# Editing a minibinder against a Bacillota arginine repressor

The target is an arginine repressor from Bacillota.

Target sequence: MMYTKKRRLEKILELIEKQNIQTQDELVTYLNEAGYNVTQATVSRDIKNLRLVKVALDNNVFVYARSEQTNQKNFDEKLREVFSSSVISINPAGNIIVVKTISGAAQAAASAIDKAGFREIVGSIAGDDTIMIVTKTEKHSEYVCSKLSEMRS

Starting minibinder: SSDEQLAALLERAAREFDYAELKDFFSTVLRRMERAAGGDPRKRARVRRFRRLMERLIERKRRAEQ

Co-folded model of the target and the binder:
């Protein structure tokens, strides 16, 4: 056997994200095609262990998905959407980062940065359309800048 | 205007965040706006207007989750 229970569970999570899996039989089929050699009984237990639920995709189409208890990545994605919709530019200046925002949005954009929780940030201030962020070192500024740029895209 | 742009951003956040996330995010935004306003009466009035908007959005979210 080239798999563990952990690897099988990870594959199930991958499959339900990439495929519209409606039934346990479909999940069994996909797992067996991937070489996991599973039965419906095993998959049924895996579904309960992972706390998978069926959610509506369209009228009369229900697919397996993670429960809302695993929403941690979704919150980070929501913060990214707020940040990207408000930010115009991000530029380093030594250990300071200057973020330009649409007019009126700097406090909200800075709040999104606060919630992202960067340990490298000493502090920041925001005006109407500009945020100034201070980091401990220039290397930290480069790191934070790259991460903020990823949040914008 | 900047007020319209900020209002649109806050309304977008209200659509995306659940009740607990929205309360936490808006408290952070309000704290920053209050600190930035200091004693300036025009800025304080603006903060009060946006506080009322945020409170309405939070209450709407609360009702939708009942």
């Amino acid at each position: 056997m080239m798999y563990t229970k952990k690897r099988r569970l990870e594959k199930i999570l991958e499959l339900i994200e990439k495929q519209n899996i409606q039934t346990q039989d479909e999940l069994v089929t996909y797992l067996n095609e991937a070489g996991y050699n599973v039965t419906q009984a095993t998959v049924s237990r895996d579904i309960k262990n992972l706390r998978l639920v069926k959610v509506a995709l369209d009228n009369n189409v229900f697919v397996y998905a993670r429960s809302e208890q695993t929403n941690q990545k979704n919150f980070d994605e929501k913060l990214r959407e707020v940040f990207s919709s408000s930010v115009i530019s991000i530029n380093p200046a030594g250990n300071i980062i200057v973020v330009k925002t649409i007019s009126g949005a700097a406090q909200a954009a800075a709040s999104a940065i606060d919630k992202a929780g960067f340990r490298e940030i000493v502090g920041s201030i925001a005006g109407d359309d500009t945020i100034m962020i201070v980091t401990k070192t220039e290397k930290h500024s480069e790191y934070v800048c790259s991460k903020l740029s990823e949040m914008r895209s | 205007s900047s007020d319209e742009q900020l209002a649109a951003l806050l309304e977008r956040a209200a659509r995306e965040f659940d009740y607990a996330e929205l309360k936490d995010f808006f408290s952070t935004v309000l704290r920053r706006m209050e600190r930035a306003a200091g004693g300036d009466p025009r800025k304080r009035a603006r903060v009060r207007r946006f506080r009322r908007l945020m409170e309405r959005l939070i209450e709407r979210k609360r009702r939708a989750e009942q």

Every structure and outcome here comes from computation, not from an experiment.

## Arg32His

Computationally, the binder carrying Arg32His compares very unfavorably with the starting design. Arg32, on the binder's second helix, forms a salt bridge with the target's Asp114, hydrogen-bonds to its Ser124 and rests against its Gln107 and Ala110. Histidine is shorter and mostly uncharged, so it probably cannot replace these links. The variant has no reliable modelled placement.

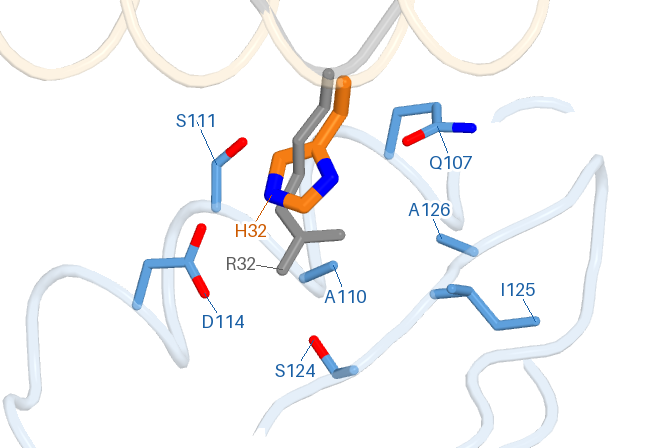
Arg32His overlaid on the earlier pose near target Asp114 and Ser124, with the old side chain gray, the new one orange and target residues blue. The close-ups each come from a single predicted structure, whose polar contacts are dashed; the text goes by what most predictions agree on, which may be fewer bonds.

## Arg12Tyr, Glu21Arg and Thr28His

Together, Arg12Tyr, Glu21Arg and Thr28His are predicted to strongly disfavor complex formation. Arg12 only grazes the target, but Glu21 pairs with target Lys78, and Thr28 sits against target Ser111 and Asp114. Reversing the charge at 21 could create repulsion, and histidine could crowd position 28. With three edits and no trustworthy pose, the cause stays open.

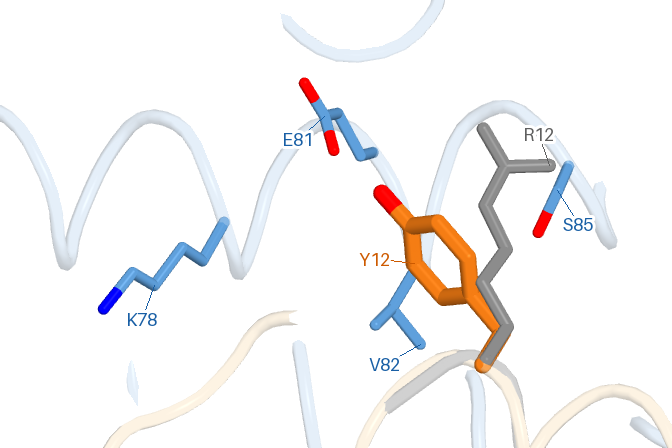
Arg12Tyr overlaid on the earlier pose near target Glu81 and Ser85.

## Glu16Leu

Glu16Leu is predicted to be strongly affinity-enhancing. On the binder's first helix, Glu16 holds a negative charge close to the target's Glu81. Leucine keeps the backbone hydrogen bond to target Lys78 and packs against both Lys78 and Glu81. The gain likely comes from replacing repulsion with nonpolar contact along these long side chains. This becomes the best design so far.

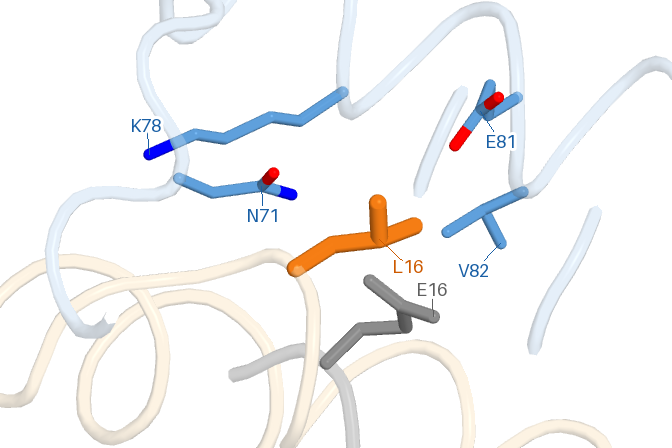
Glu16Leu beside target Lys78 and Glu81.

## Val29Met

The Val29Met variant looks, in the model, like a much worse binder than the best design so far. Val29, on the second helix, nestles against target Ala108 and Ser111, and its backbone hydrogen-bonds to Ser111. Methionine contacts Gln107 and Ala108 instead, losing Ser111. Binder Gln5 and Thr28 also lose contacts, although Phe25 gains one, suggesting that the longer side chain shifts the binder.

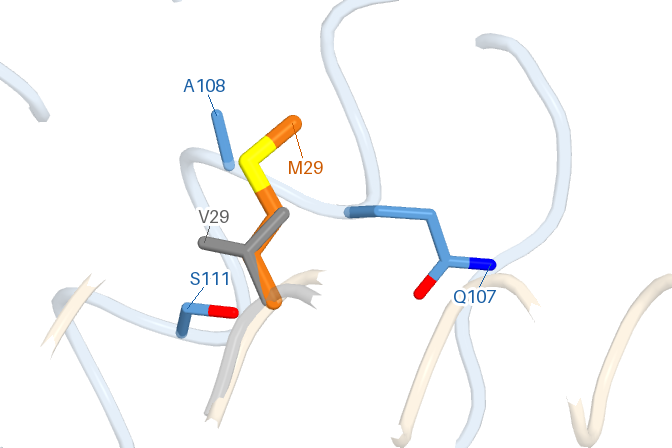
Val29Met among target Gln107, Ala108 and Ser111.

## Phe17Val, Val29Ile and Glu65Lys

After Phe17Val, Val29Ile and Glu65Lys, the binder is expected to lose much affinity. Phe17, in a binder loop, lies against the target's Phe75, Lys78, Leu79 and Val82, a largely nonpolar patch that valine would cover poorly. Isoleucine adds bulk at 29, while Glu65 is peripheral. No dependable pose emerges, and the edits' effects cannot be separated.

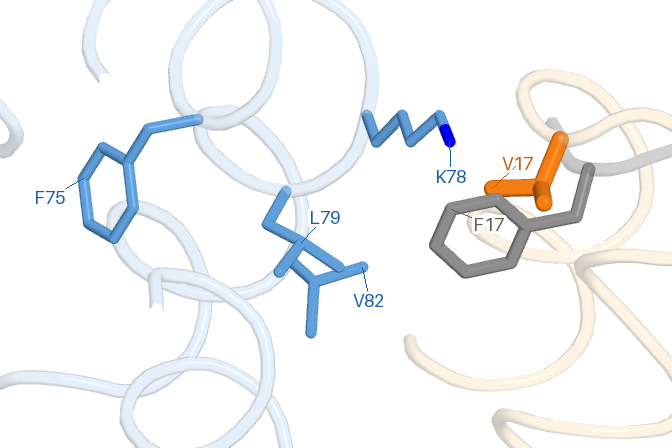
Phe17Val by target Phe75, Lys78, Leu79 and Val82.

## Leu6Arg, Asp18Glu and Asp24Leu

The variant with Leu6Arg, Asp18Glu and Asp24Leu performs far worse computationally than the best design so far. Where Leu6 made only light contact, Arg6 gains a salt bridge to target Asp128 and a hydrogen bond to the target's Gly104 backbone. Position 18 remains marginal. Leu24 packs against target Phe75 and Lys115 but gives up the Lys115 salt bridge, and binder Gln5 and Leu9 lose packing. New contacts need not make up for old ones.

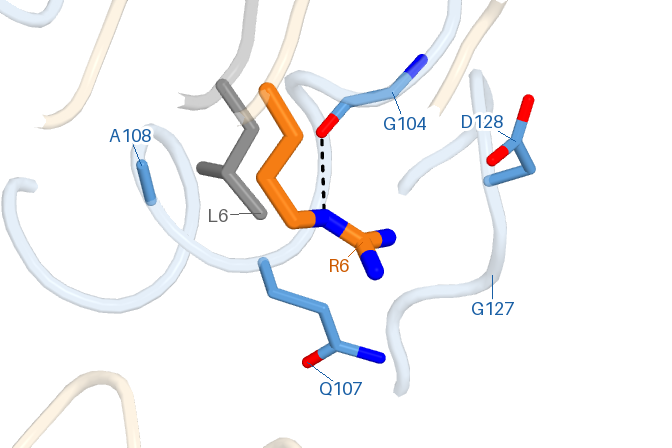
Leu6Arg near target Gly104 and Asp128.

## Gln5Leu, Leu9Val and Leu16Tyr

In the calculations, the binder carrying Gln5Leu, Leu9Val and Leu16Tyr falls well behind the best design so far. All three lie on the first helix. Leu5 still meets target Ile102 but cannot make glutamine's hydrogen bond to the target's Ser103 backbone. Val9 only brushes the target's Val82, Ser86 and Ala108, where leucine packed, and Tyr16 keeps the contacts of Leu16. This design alone cannot show which edit is costly.

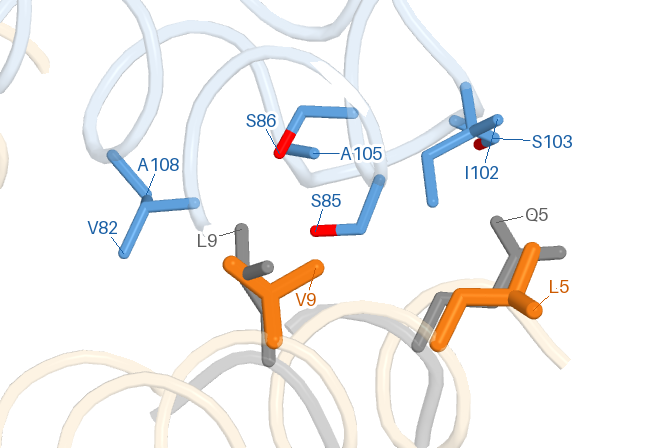
Leu9Val and Gln5Leu near target Val82, Ser86, Ile102 and Ser103.

## Glu21Phe, Arg32Asn and Arg46Ser

The combination of Glu21Phe, Arg32Asn and Arg46Ser seems, computationally, to weigh heavily against complex formation, and its pose is uncertain. Arg46, on the third helix, hardly reaches the target. The other two edits remove the charges that pair with target Lys78 and Asp114, a plausible joint cause.

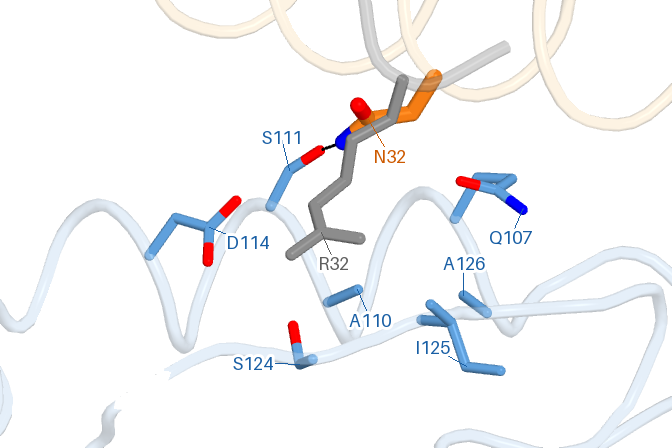
Arg32Asn near target Ala110, Asp114 and Ser124.

## Glu11Arg, Arg12Leu and Lys61Arg

As a set, Glu11Arg, Arg12Leu and Lys61Arg are predicted to be affinity-enhancing. Position 11 has no lasting target contact before or after. Arg12 packs against target Ser85, whereas Leu12 only skims the target's Glu81, Val82 and Ser85. Arg61, on the third helix, gains a faint contact with target Gln72. These contacts do not explain the gain. All three edits are carried into the new best design so far.

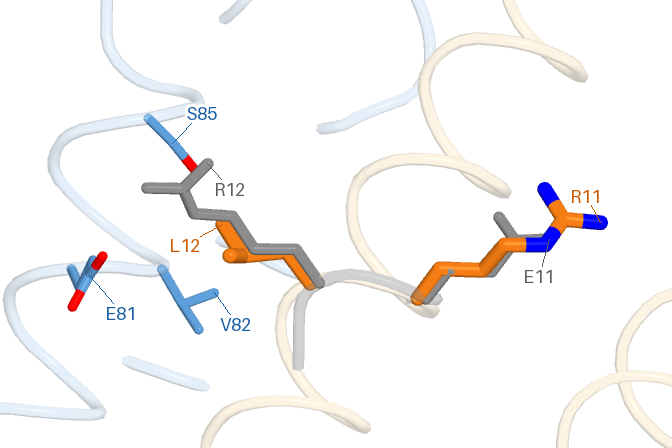
Arg12Leu and Glu11Arg, with target Glu81, Val82 and Ser85.

## Ala13Gly, Glu21Trp and Asp24Tyr

With Ala13Gly, Glu21Trp and Asp24Tyr, the modelled binder looks far weaker than the best design so far and finds no convincing placement. Aromatic rings replace the two second-helix acids that pair with target Lys78 and Lys115. Ala13 has little contact with target Val82, but glycine tends to loosen helices. Any of these changes could contribute.

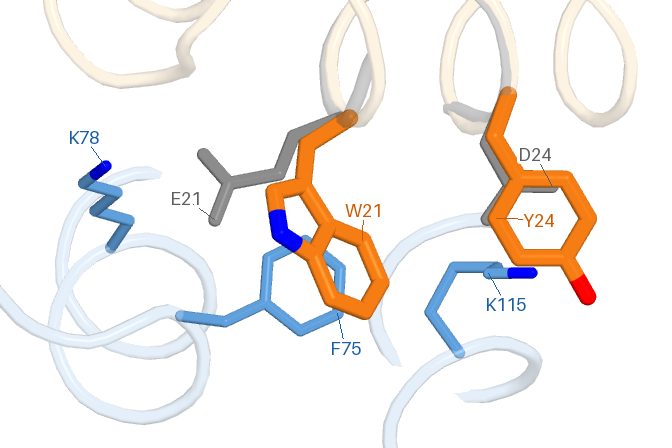
Glu21Trp and Asp24Tyr overlaid on the earlier pose near target Phe75, Lys78 and Lys115.

## Arg32Asp

After Arg32Asp, a large loss in affinity is predicted. The binder's links from this position to target Ala110, Asp114 and Ser124 disappear, leaving only packing against target Gln107, and contacts rearrange elsewhere. Aspartate lacks arginine's reach and carries the same charge as Asp114, which likely accounts for the loss.

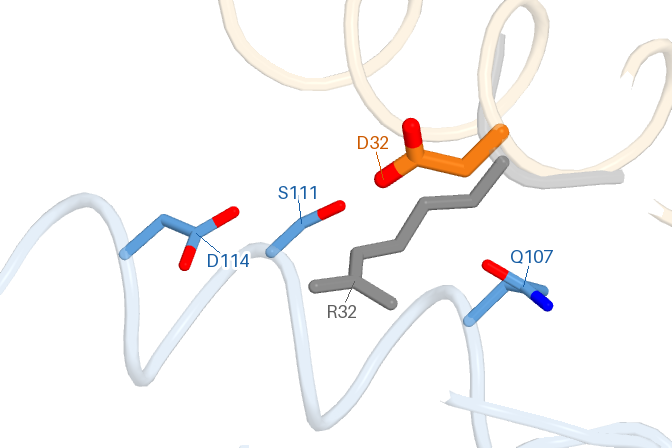
Arg32Asp near target Gln107, Ser111 and Asp114, with the old binder overlaid on the new pose.

## Leu6Lys, Phe25Leu and Ala36Ile

The Leu6Lys, Phe25Leu and Ala36Ile variant is predicted to perform far worse than the best design so far, and its placement is unresolved. Leu6 and Ala36 sit at the interface's margins, while Phe25 lies against target Ser111 and Ala112. Such small residues leave room for a broad ring that leucine may not fill, though that edit is not tested alone.

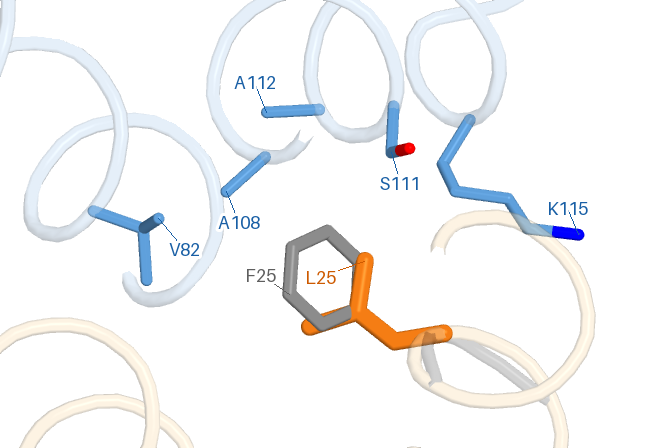
Phe25Leu overlaid on the earlier pose near target Ser111 and Ala112.

## Leu9Ile, Asp18Tyr and Val29Ser

Computationally, the binder carrying Leu9Ile, Asp18Tyr and Val29Ser compares very poorly with the best design so far. Ile9 keeps target Ser86 and reaches Ile102, but no longer packs against Val82, Ala105 or Ala108. Tyr18, in the loop, finds the target's Val53, Val55, Thr70 and Asn71. Ser29 trades its packing for an extra hydrogen bond to target Ser111. Lost nonpolar contact may outweigh these additions, but no single edit can be blamed.

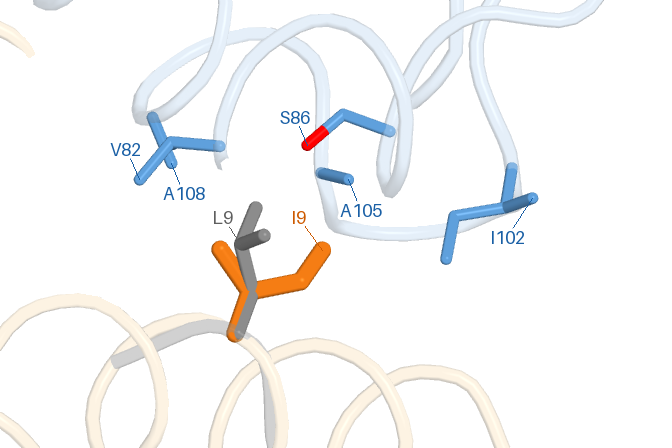
Leu9Ile near target Val82, Ser86 and Ile102, with the old binder overlaid on the new pose.

## Val29Arg

Relative to the best design so far, Val29Arg is predicted to sharply disfavor complex formation, and no reliable pose results. A long, charged side chain replaces the compact valine against target Ala108 and Ser111. As with methionine, the site probably lacks room.

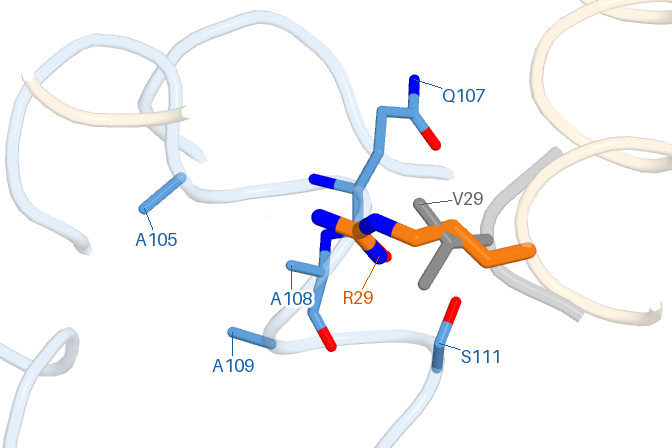
Val29Arg overlaid on the earlier pose near target Ala108 and Ser111.

## Leu9Lys

Leu9Lys is predicted to be strongly affinity-reducing. Leu9 occupies a mostly nonpolar patch formed by the target's Val82, Ser86, Ala105 and Ala108. Lysine would bring a charge there with no acidic partner among them, a likely penalty, although the variant's pose is too uncertain to confirm it.

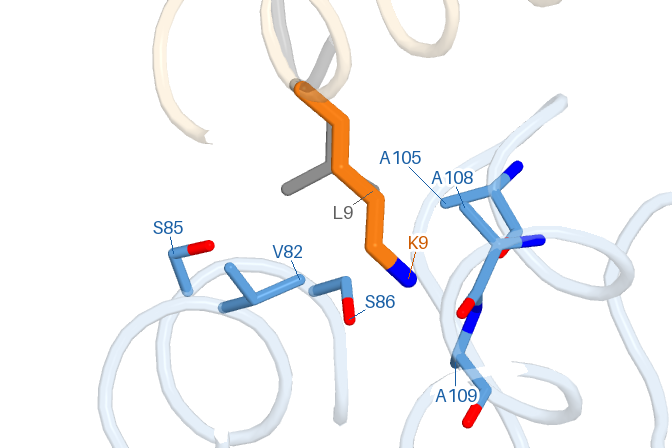
Leu9Lys overlaid on the earlier pose near target Val82, Ser86, Ala105 and Ala108.

## Leu9Val

The Leu9Val variant looks, in the model, like a better binder than the best design so far, and takes its place. Valine touches the same patch more lightly than leucine. Binder Phe25 gains packing against target Val82, while binder Val29 loses its packing against Ala108 and Ser111. A smaller nonpolar residue may let the helices settle differently, though the contacts do not fully explain the gain. The earlier loss with Leu9Val probably reflects its companion edits or its different background.

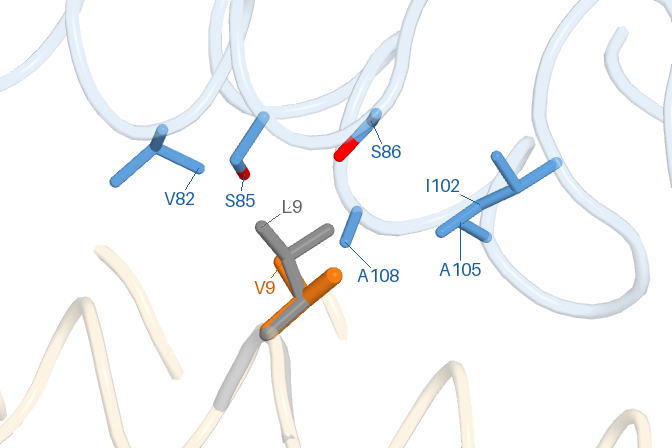
Leu9Val near target Val82, Ser86 and Ala108, with the old binder overlaid on the new pose.

## Arg32Val

After Arg32Val, the binder is expected to show far less affinity than the best design so far. Valine contacts only target Gln107 and can form neither the Asp114 salt bridge nor the Ser124 hydrogen bond. Binder Thr28 also loses Asp114. Since even an uncharged replacement fares badly, arginine's own interactions seem to be what matters.

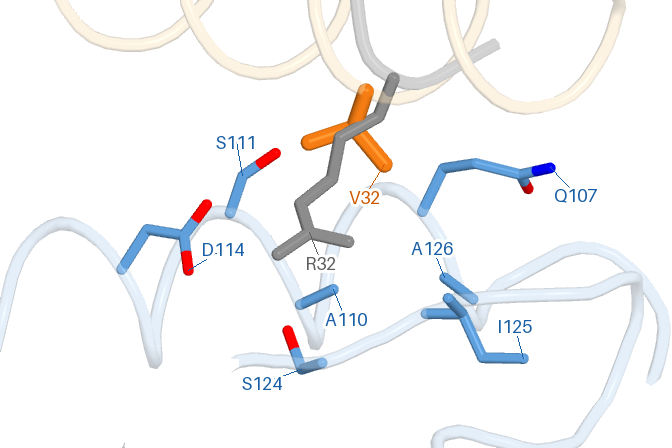
Arg32Val near target Gln107, Asp114 and Ser124.

## Leu6Ala

The Leu6Ala variant is predicted to perform on par with the best design so far and is not carried forward. Leu6 lightly touches target Gly104 and Ala108, whereas alanine packs against Gly104. Binder Val29 regains packing on target Ser111 as Phe25 loses target Val82. Leucine's bulk appears dispensable at this edge.

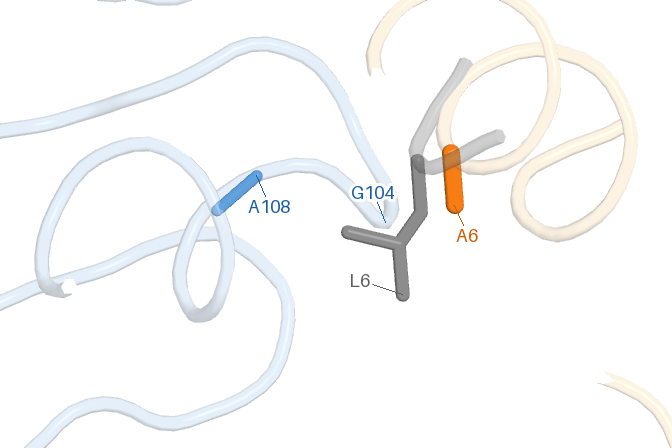
Leu6Ala beside target Gly104 and Ala108.

## What the target wants from a binder

The best design overall carries Leu9Val, Glu11Arg, Arg12Leu, Glu16Leu and Lys61Arg. It is predicted to bind far better than the starting design, with a confidently modelled interface.

Final sequence: SSDEQLAAVLRLAARLFDYAELKDFFSTVLRRMERAAGGDPRKRARVRRFRRLMERLIERRRRAEQ

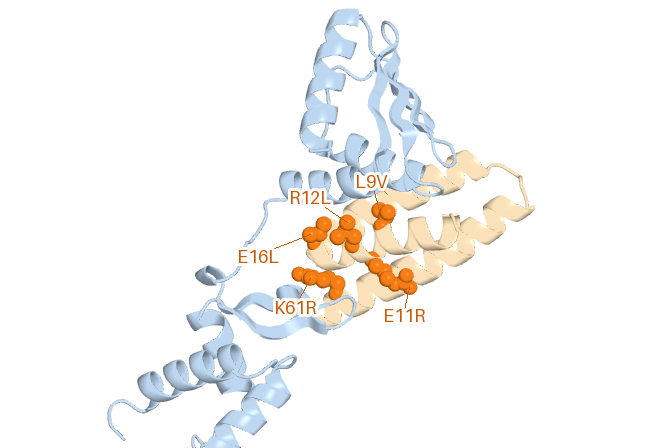
The final complex, with the target pale blue, the binder pale orange and side chains that differ from the start as orange spheres.

The predictions favor a nonpolar center flanked by matched charges. The clearest evidence comes from single edits. Binder position 32 prefers arginine, which reaches target Asp114 and Ser124; histidine, aspartate and valine all cost heavily. Position 16 does better with leucine than with an acid beside target Glu81. Position 9 suits a small nonpolar residue, with valine ahead of leucine and lysine far behind. Position 29 favors compact valine over long methionine or arginine, while position 6 accepts leucine or alanine.

Other preferences are less certain, because those positions change only in groups. The modelled contacts support keeping the binder's Phe17 on the patch around target Phe75 and Leu79, its Phe25 and Thr28 around target Ser111, and its Glu21 and Asp24 paired with target Lys78 and Lys115. At the periphery of the final model, binder Arg15 meets target Asp58 and Asn59, and the third helix reaches target Lys54, Asn60 and Phe62.

Overall, the predictions argue against placing like charges together, burying an unpaired charge, crowding the second helix against the target, or giving up an existing salt bridge for extra packing.